The starting design is an antibody Fv set against a DUF1330 domain-containing protein from Betaproteobacteria. Every structure here is a model, and every gain or loss in binding is a prediction that has not been measured.

Target sequence: MSVKIIGLIRLKDPAAFETYRSQVGATVERYRGSIVARGAVDKTWWNELPCAPFEAYVELSFPSAEDADRWATSPEYQALVPVRTAAMDLMLFRVVG

Starting design: VH: EVKLLESGPGLVQPSQTLSLTCTVSGFSLTQYTVSWVRQPPGKGLEWIAAIVFFGSTLYNSALKSRLSINRDTSKSQVFLKMNSLQTEDTAIYFCTRDDDGGGFDYWGPGTMVTVSS VL: DIQMTQSPPSLSASLGDKVTITCQASQDIKNVLAWYQQKPGKAPRQLIRYASKLELGTPSRFSGSGSGRDFSFSISNVASEDIASYYCLQEMKGSTFGAGTKLEIK

The two are predicted to dock like this:
């Protein structure tokens, strides 16, 4: 059963973000996933889960929750976590549905 | 079907400002980065600038002082300006869809810009 | 800035040959490298992403390899339709094309 992963991004360092975004796609594809959507926040009507503002979102798709877990814990993706942390504050979560 | 189409003035004089438009269809500018690439006659490809899906801009460092890229996402248009044109800016200018490290996967046919007095 | 050194600048091959083009990056770009074919008067066409992954529609006689700083692109069984210029592109930091390789068939 395919699963979605949603990322909500607040940008900290544009140069670090460029480095992260150029590499993350390859890690997702390696584990059978795809980046299926990206978006810029255009308008916020309400923020009633008092979370920090974010300015972008990404959506990944994997064929199964197991594939998504393999990606998230993979050596390839984990190698990007230092540059990701420099680049952004991120909430990344899996949705089933 | 993904398409990109460049439009521009064709012939311009030195010291003037180049204004190019890339009109896209089949994808949203809020989902993909768009890059501009140029090619002088008989020469290789040179990346010039990009506008990332959330609006951040990137520039070739050698050209940055003369460049401005922006967009109108509601019209599916990306705009490139280049100031202080010189004859060596004569080139075919392409816009291309940038897959964020996965390469430039769709290209417009290009528009020729000749800088001549 | 990252420089890409592509060689050779030109190649002449017979039909059926295997040819190889190389690109060297001035610093580590991992696998963030693409290969392009450009026929005269046309826009470039992407053949390969991530150094070795063929784009949909790229014939299997095209291949790419390498990581880090040293990359290779090969055409097996060169055909007349392969007459073109070929370019590498790095996207690790900004974007930089190699100078290109012109392939001719003798």
């Amino acid at each position: 059963m395919s699963v979605k992963i949603i990322g909500l991004i607040r940008l900290k360092d544009p140069a670090a973000f460029e480095t992260y975004r150029s590499q993350v796609g390859a890690t997702v594809e390696r584990y059978r996933g795809s980046i299926v959507a990206r978006g810029a926040v255009d308008k916020t009507w309400w923020n009633e889960l008092p979370c920090a503002p974010f300015e972008a979102y990404v959506e990944l798709s994997f064929p199964s929750a197991e594939d998504a877990d393999r990606w998230a814990t993979s050596p390839e993706y984990q190698a990007l976590v230092p540059v990701r942390t420099a680049a952004m504050d991120l909430m990344l979560f899996r949705v089933v549905g | 079907e993904v398409k990109l189409l460049e439009s521009g003035p064709g012939l311009v004089q030195p010291s003037q400002t180049l204004s190019l438009t890339c009109t896209v269809s089949g994808f949203s500018l809020t989902q993909y980065t768009v890059s501009w690439v140029r090619q002088p006659p008989g020469k290789g490809l040179e990346w010039i600038a990009a506008i990332v899906f959330f609006g951040s801009t990137l520039y070739n460092s050698a050209l940055k002082s003369r460049l401005s890229i922006n967009r109108d996402t509601s019209k599916s248009q990306v705009f490139l300006k280049m100031n202080s044109l010189q004859t060596e800016d004569t080139a075919i200018y392409f816009c291309t869809r940038d897959d964020d490290g996965g390469g430039f996967d769709y290209w417009g046919p290009g528009t020729m810009v000749t800088v001549s007095s | 800035d990252i420089q890409m050194t592509q060689s050779p600048p030109s190649l002449s091959a017979s039909l059926g040959d295997k040819v190889t083009i190389t690109c060297q990056a001035s610093q580590d770009i991992k696998n963030v490298l693409a290969w392009y074919q450009q026929k005269p008067g046309k826009a470039p066409r992407q053949l390969i992403r991530y150094a070795s992954k063929l784009e949909l529609g790229t014939p299997s006689r095209f291949s790419g390899s390498g990581s880090g700083r040293d990359f290779s692109f090969s055409i097996s069984n060169v055909a007349s339709e392969d007459i073109a210029s070929y370019y590498c592109l790095q996207e690790m930091k900004g974007s930089t094309f190699g100078a290109g390789t012109k392939l001719e068939i003798k």

Residues are numbered sequentially along each chain, not by a standard antibody scheme. In CDR-H2, heavy-chain Phe53 and Phe54 rest in a patch formed by the target's Leu11, Phe17, Gly39, Ala40 and Ala56. In CDR-H3, heavy-chain Asp99 pairs with target Arg38, and heavy-chain Asp100 with both Arg21 and Arg38. The light chain lies along the target's helical surface from Ser22 to Glu29. Each design below is compared with the parent, the best design up to that point.

The first design changes heavy-chain threonine 33 to proline and glycine 101 to arginine, and is predicted to be damaging. The proline, like the threonine, only grazes target Arg21. The arginine gains a salt bridge to target Glu18 but brings positive charge close to Arg21, and several neighboring contacts disappear. Repulsion may outweigh the new pairing, though the proline could also be responsible. The parent stays.

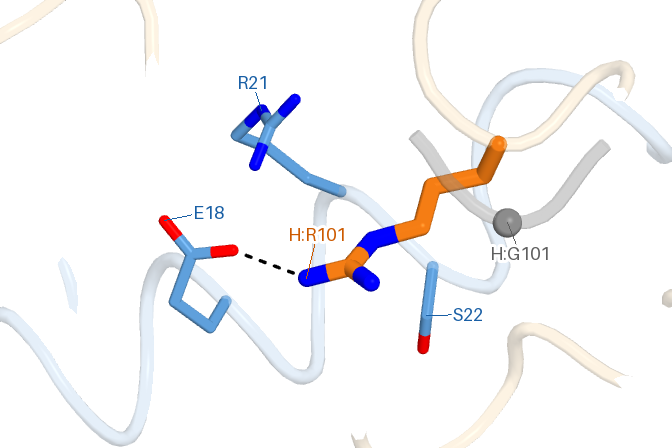
Heavy-chain glycine 101 to arginine, with the old residue in gray, the new in orange, and target Glu18, Arg21 and Ser22 in blue. Here and below, any dashes link polar atoms that lie close in one sampled model; the text goes by what most predictions agree on, which may be fewer bonds.

Heavy-chain phenylalanine 53 to methionine, with light-chain valine 32 to proline, is predicted to be tolerated. Methionine trades target Phe17 and Arg38 for Arg21 and Ala40, while proline loosens the contact with Ser22. A flexible hydrophobic chain seems able to stand in for the ring, but without a gain neither mutation is kept.

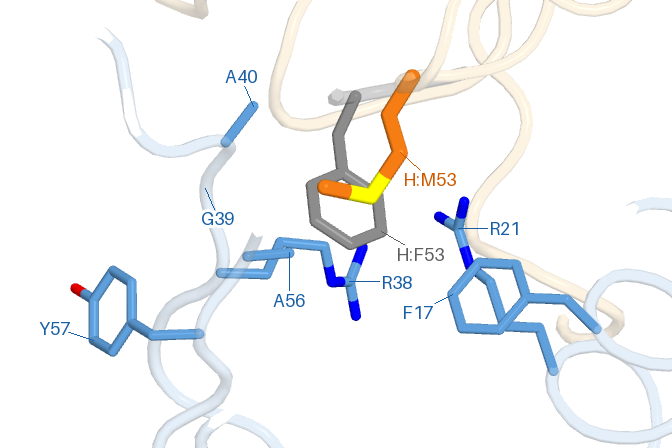
Heavy-chain phenylalanine 53 to methionine among target Phe17, Arg21, Arg38, Gly39 and Ala40.

Changing heavy-chain glycine 101 to serine and light-chain methionine 92 to threonine leaves the score about level. The serine settles against target Ser22, and the threonine swaps packing on Gln23 for a backbone hydrogen bond to Ser22. Losses elsewhere may cancel these gains, and the parent is unchanged.

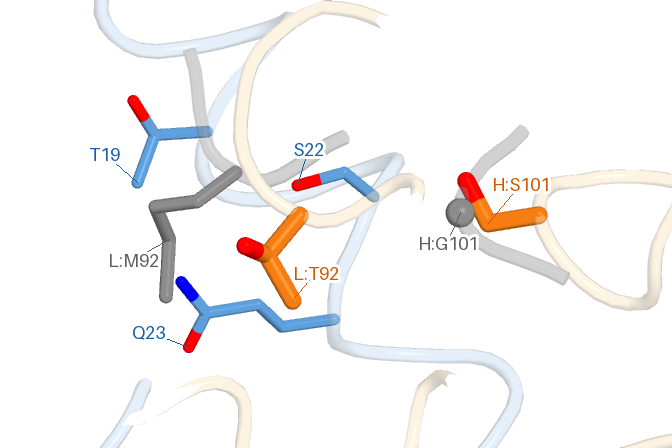
Light-chain methionine 92 to threonine and heavy-chain glycine 101 to serine, near target Thr19, Ser22 and Gln23.

Heavy-chain phenylalanine 54 to tyrosine is computed to be favorable and gives a new parent. The ring stays against target Leu11 and Phe17 but leaves Ala40 and Ala56, and the added hydroxyl has no evident partner in this model. The contacts do not explain the gain.

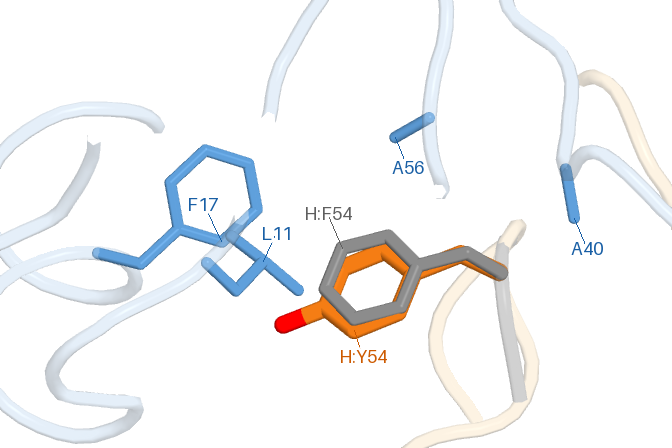
Heavy-chain phenylalanine 54 to tyrosine beside target Leu11, Phe17, Ala40 and Ala56.

Next, heavy-chain threonine 33 to aspartate, in CDR-H1, is superior by the score and is carried forward. Where threonine scarcely reached target Arg21, aspartate forms a salt bridge, which apparently outweighs having the like-charged Glu18 nearby. The surroundings adjust too: heavy-chain Tyr54 now lies against Glu18 and hydrogen-bonds to it.

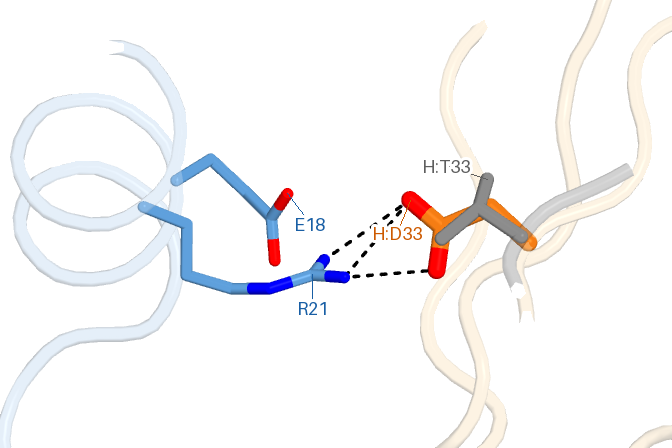
Heavy-chain threonine 33 to aspartate, with target Glu18 and Arg21.

Heavy-chain serine 56 to isoleucine and aspartate 99 to glutamine are together computed to be neutral, so the parent stands. Isoleucine only brushes target Pro14, as serine did. Glutamine gives up the salt bridge to target Arg38, suggesting that this bridge is dispensable, perhaps because heavy-chain Asp100 also pairs with that arginine.

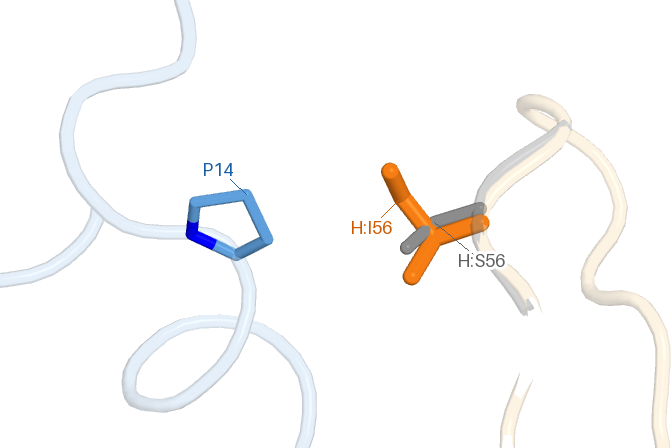
Heavy-chain serine 56 to isoleucine near target Pro14.

The design with heavy-chain glycine 102 to lysine and light-chain methionine 92 to leucine is predicted to be advantageous, and becomes the parent. From a position that had no lasting contact, lysine reaches target Glu29 to form a salt bridge. Leucine keeps the contact with target Gln23 and adds Thr19. Either the charge pairing or the broader packing could account for the gain.

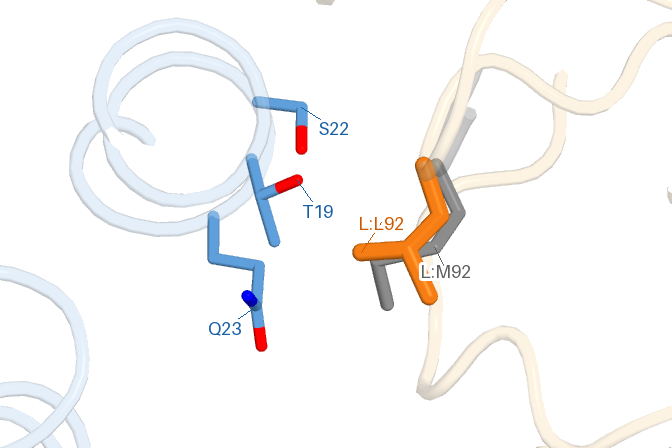
Light-chain methionine 92 to leucine beside target Thr19, Ser22 and Gln23.

Light-chain asparagine 31 to leucine makes little difference to the score and is not kept. Asparagine was at the fringe of the interface near target Ala26, and leucine finds no stable contact. A hydrophobic side chain presumably offers little when it has nothing to cover.

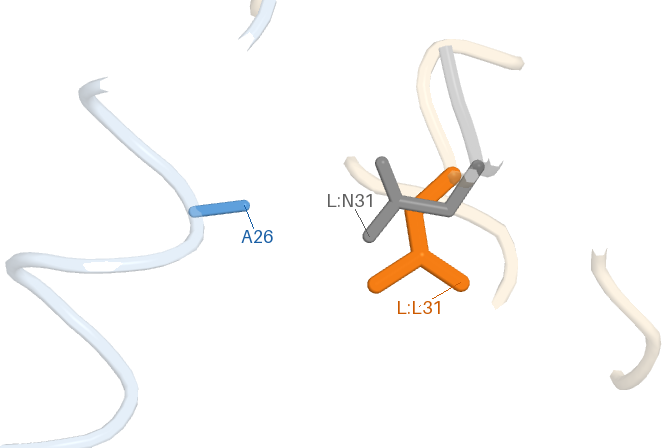
Light-chain asparagine 31 to leucine near target Ala26.

Combining heavy-chain glutamine 31 to lysine with phenylalanine 53 to tryptophan is computed to be unfavorable. Lysine preserves the backbone hydrogen bond to target Arg38 and adds a bond to the backbone of Val36. Tryptophan, however, loses target Phe17, Arg21 and Ala40. The larger ring may fit the patch poorly, or the lysine may be unwelcome near Arg38. Both are dropped.

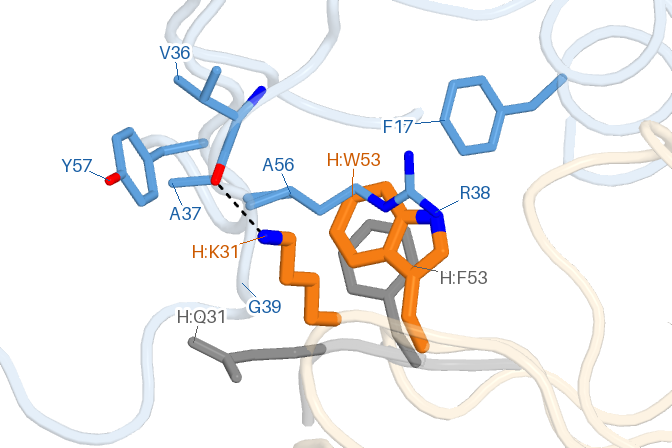
Heavy-chain phenylalanine 53 to tryptophan and glutamine 31 to lysine, with target Phe17, Val36, Arg38, Gly39 and Ala56.

Heavy-chain phenylalanine 53 to glutamine, with tyrosine 54 to glycine, is predicted to be severely damaging and is discarded. No reliable binding arrangement emerges, so new contacts cannot be described. The two rings had covered target Leu11, Phe17 and their neighbors, and removing both probably takes away the hydrophobic anchor.

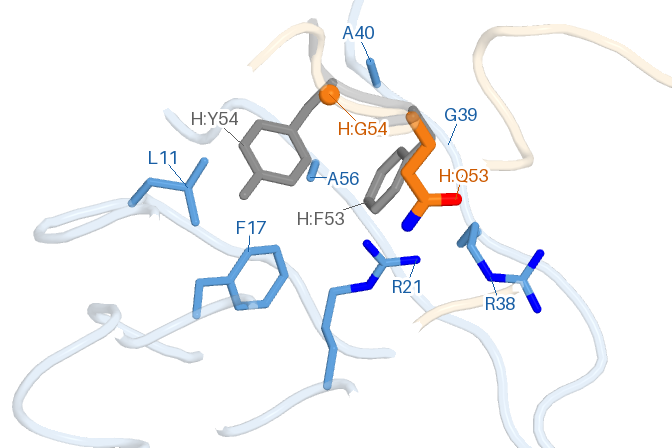
Heavy-chain phenylalanine 53 to glutamine and tyrosine 54 to glycine, laid onto the parent's pose by target Leu11, Phe17, Arg21 and Arg38.

Another design changes heavy-chain glutamine 31 to aspartate and returns tyrosine 54 to phenylalanine. It is inferior by the score and is set aside. Aspartate keeps the backbone bond to target Arg38 without forming a salt bridge. Phenylalanine retains target Leu11 and Phe17 but loses both packing and hydrogen bonding with Glu18. This fits the earlier preference for tyrosine, although the aspartate may contribute.

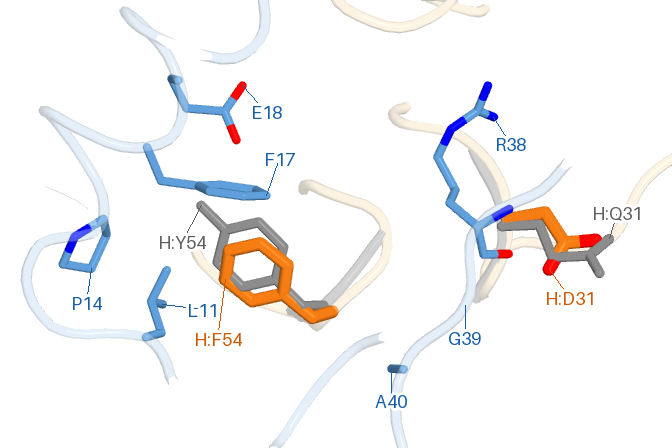
Heavy-chain tyrosine 54 to phenylalanine and glutamine 31 to aspartate, with target Leu11, Phe17, Glu18 and Arg38.

Heavy-chain lysine 102 to isoleucine, paired with light-chain lysine 30 to leucine, is computed to be unfavorable. The leucine sits more closely against target Gln23, but the isoleucine cannot keep the salt bridge to Glu29. Losing that bridge is the likelier cause, and the parent retains both lysines.

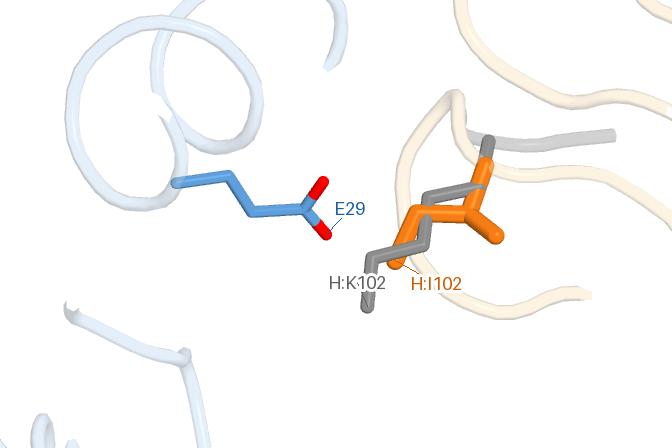
Heavy-chain lysine 102 to isoleucine near target Glu29.

Light-chain tyrosine 50 to leucine, in CDR-L2, is far inferior by the score and is rejected. Tyrosine lay across target Gly25, Ala26 and Glu29 and hydrogen-bonded to the backbone of Ala26. Leucine holds none of these contacts, and light-chain Arg49 also loses its salt bridge to Glu29. Glycine and alanine leave a shallow stretch of helix that a flat ring probably covers much better than a short, branched chain.

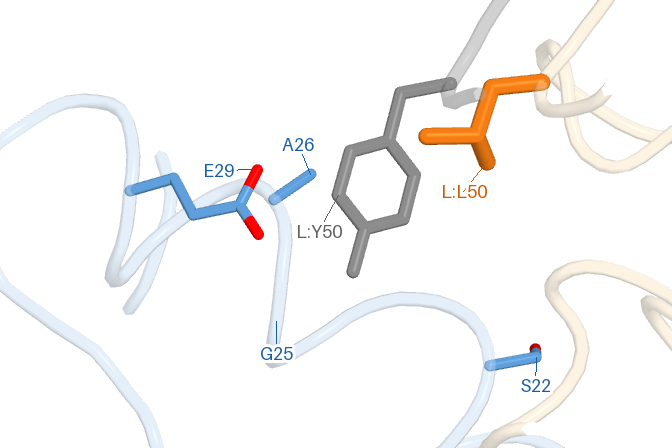
Light-chain tyrosine 50 to leucine, with target Ser22, Gly25, Ala26 and Glu29.

Changing heavy-chain valine 52 to isoleucine while restoring light-chain leucine 92 to methionine is predicted to be damaging. Isoleucine touches target Glu18 as valine did, but heavy-chain Tyr54 stops packing there, and methionine gives up target Thr19. Crowding at the first site or thinner coverage at the second could explain the result. The parent remains.

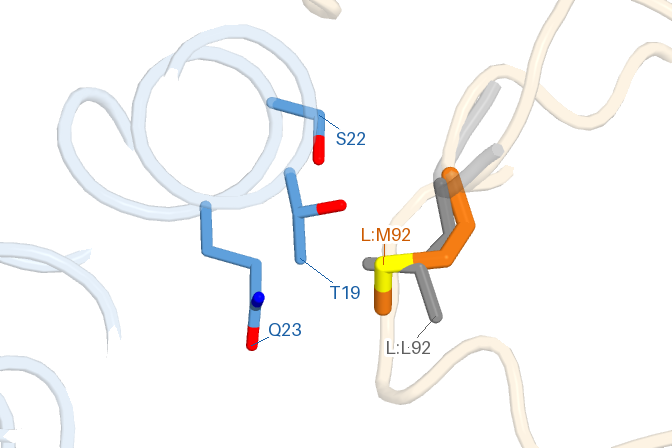
Light-chain leucine 92 to methionine beside target Thr19, Ser22 and Gln23.

Heavy-chain valine 52 to glutamine with light-chain tyrosine 50 to methionine is inferior by the score, and neither is adopted. Glutamine leaves target Glu18 to bond with the backbone of Pro14, and heavy-chain Tyr54 loses its hold on Glu18. Methionine only skims target Ser22 and Ala26, consistent with that surface preferring tyrosine, though both mutations remove contacts.

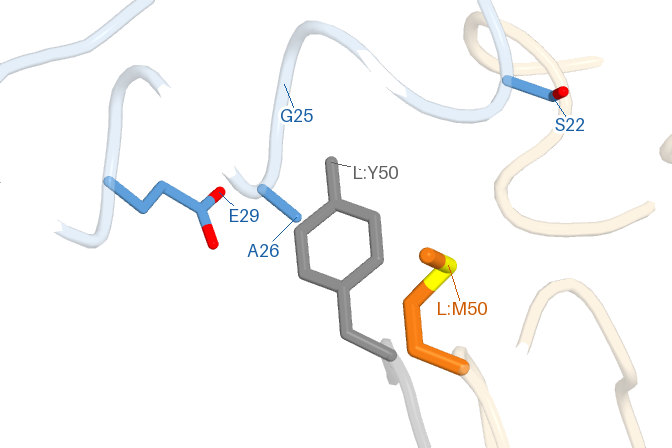
Light-chain tyrosine 50 to methionine, with target Ser22, Gly25, Ala26 and Glu29.

Heavy-chain leucine 58 to phenylalanine and aspartate 99 to asparagine are computed to be favorable, and both enter the parent. Leucine had only a marginal contact with target Glu18, whereas the ring spreads over Pro14, Ala15 and Glu18. Heavy-chain Tyr54 also gains a hydrogen bond to the Pro14 backbone. Asparagine surrenders the salt bridge to target Arg38, so the added packing is the more plausible source of the gain, though neither mutation is tried alone.

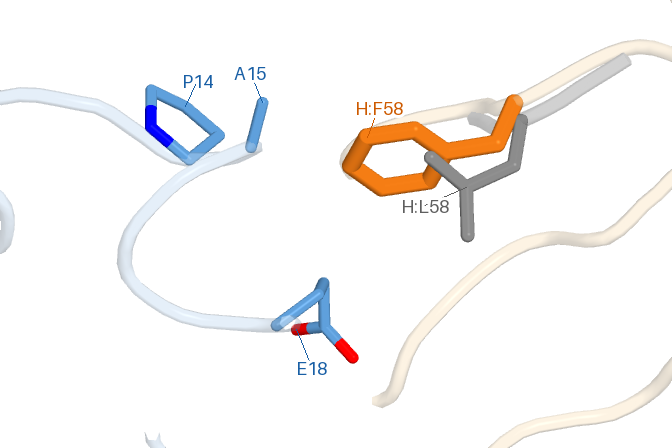
Heavy-chain leucine 58 to phenylalanine beside target Pro14, Ala15 and Glu18.

Heavy-chain aspartate 33 to leucine is predicted to be damaging and is not kept. Leucine removes the like-charge contact with target Glu18, but also the salt bridge to Arg21, and the heavy chain loses contacts with target Ala40. As with threonine, the comparison suggests that pairing with Arg21 is worth the nearby repulsion.

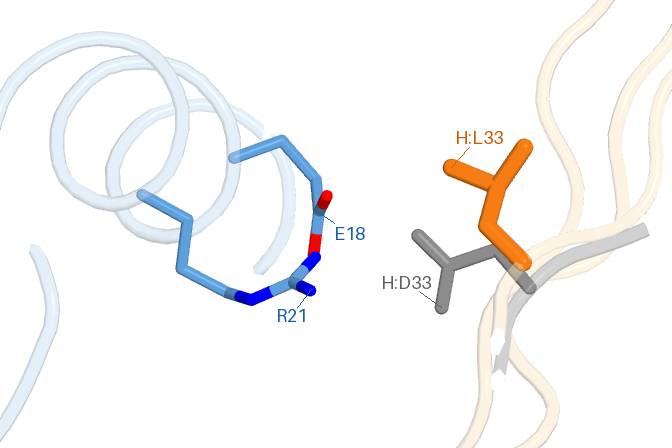
Heavy-chain aspartate 33 to leucine, with target Glu18 and Arg21.

The best design overall carries heavy-chain Asp33, Tyr54, Phe58, Asn99 and Lys102, together with light-chain Leu92. It is far superior to the starting design by the score, and its interface is predicted with confidence.

Final design: VH: EVKLLESGPGLVQPSQTLSLTCTVSGFSLTQYDVSWVRQPPGKGLEWIAAIVFYGSTFYNSALKSRLSINRDTSKSQVFLKMNSLQTEDTAIYFCTRDNDGKGFDYWGPGTMVTVSS VL: DIQMTQSPPSLSASLGDKVTITCQASQDIKNVLAWYQQKPGKAPRQLIRYASKLELGTPSRFSGSGSGRDFSFSISNVASEDIASYYCLQELKGSTFGAGTKLEIK

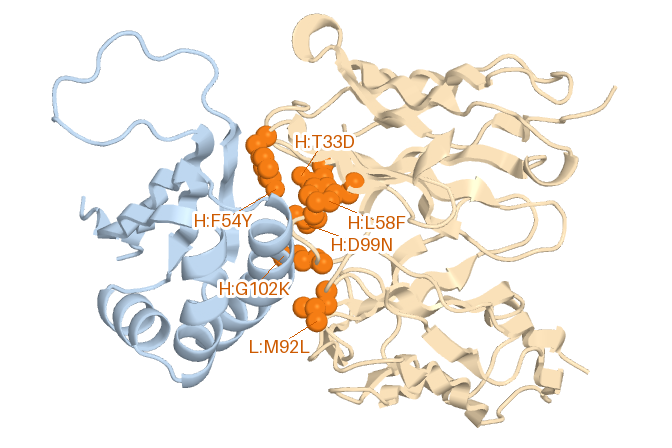
The whole final complex, with the target in pale blue, the antibody in pale orange, and side chains that differ from the start as orange spheres.

Against this target, the predictions favor aromatic coverage at two sites. Heavy-chain Phe53 and Tyr54 occupy the patch around target Leu11 and Phe17, with heavy-chain Phe58 extending over Pro14 and Ala15. Light-chain Tyr50 covers target Gly25 and Ala26. Charges complement these rings: heavy-chain Asp33 and Asp100 face target Arg21, the latter also reaching Arg38, while heavy-chain Lys102 and light-chain Arg49 face Glu29. Light-chain Leu92 appears to suit target Thr19 and Gln23, and heavy-chain position 99 need not be acidic.

The predictions argue most strongly against removing both rings at heavy-chain 53 and 54 or replacing light-chain Tyr50 with an aliphatic residue, and they also disfavor giving up the acid at heavy-chain 33. More tentatively, since the evidence comes from paired mutations, they discourage tryptophan at heavy-chain 53, larger side chains at heavy-chain 52, and positive charge beside target Arg21.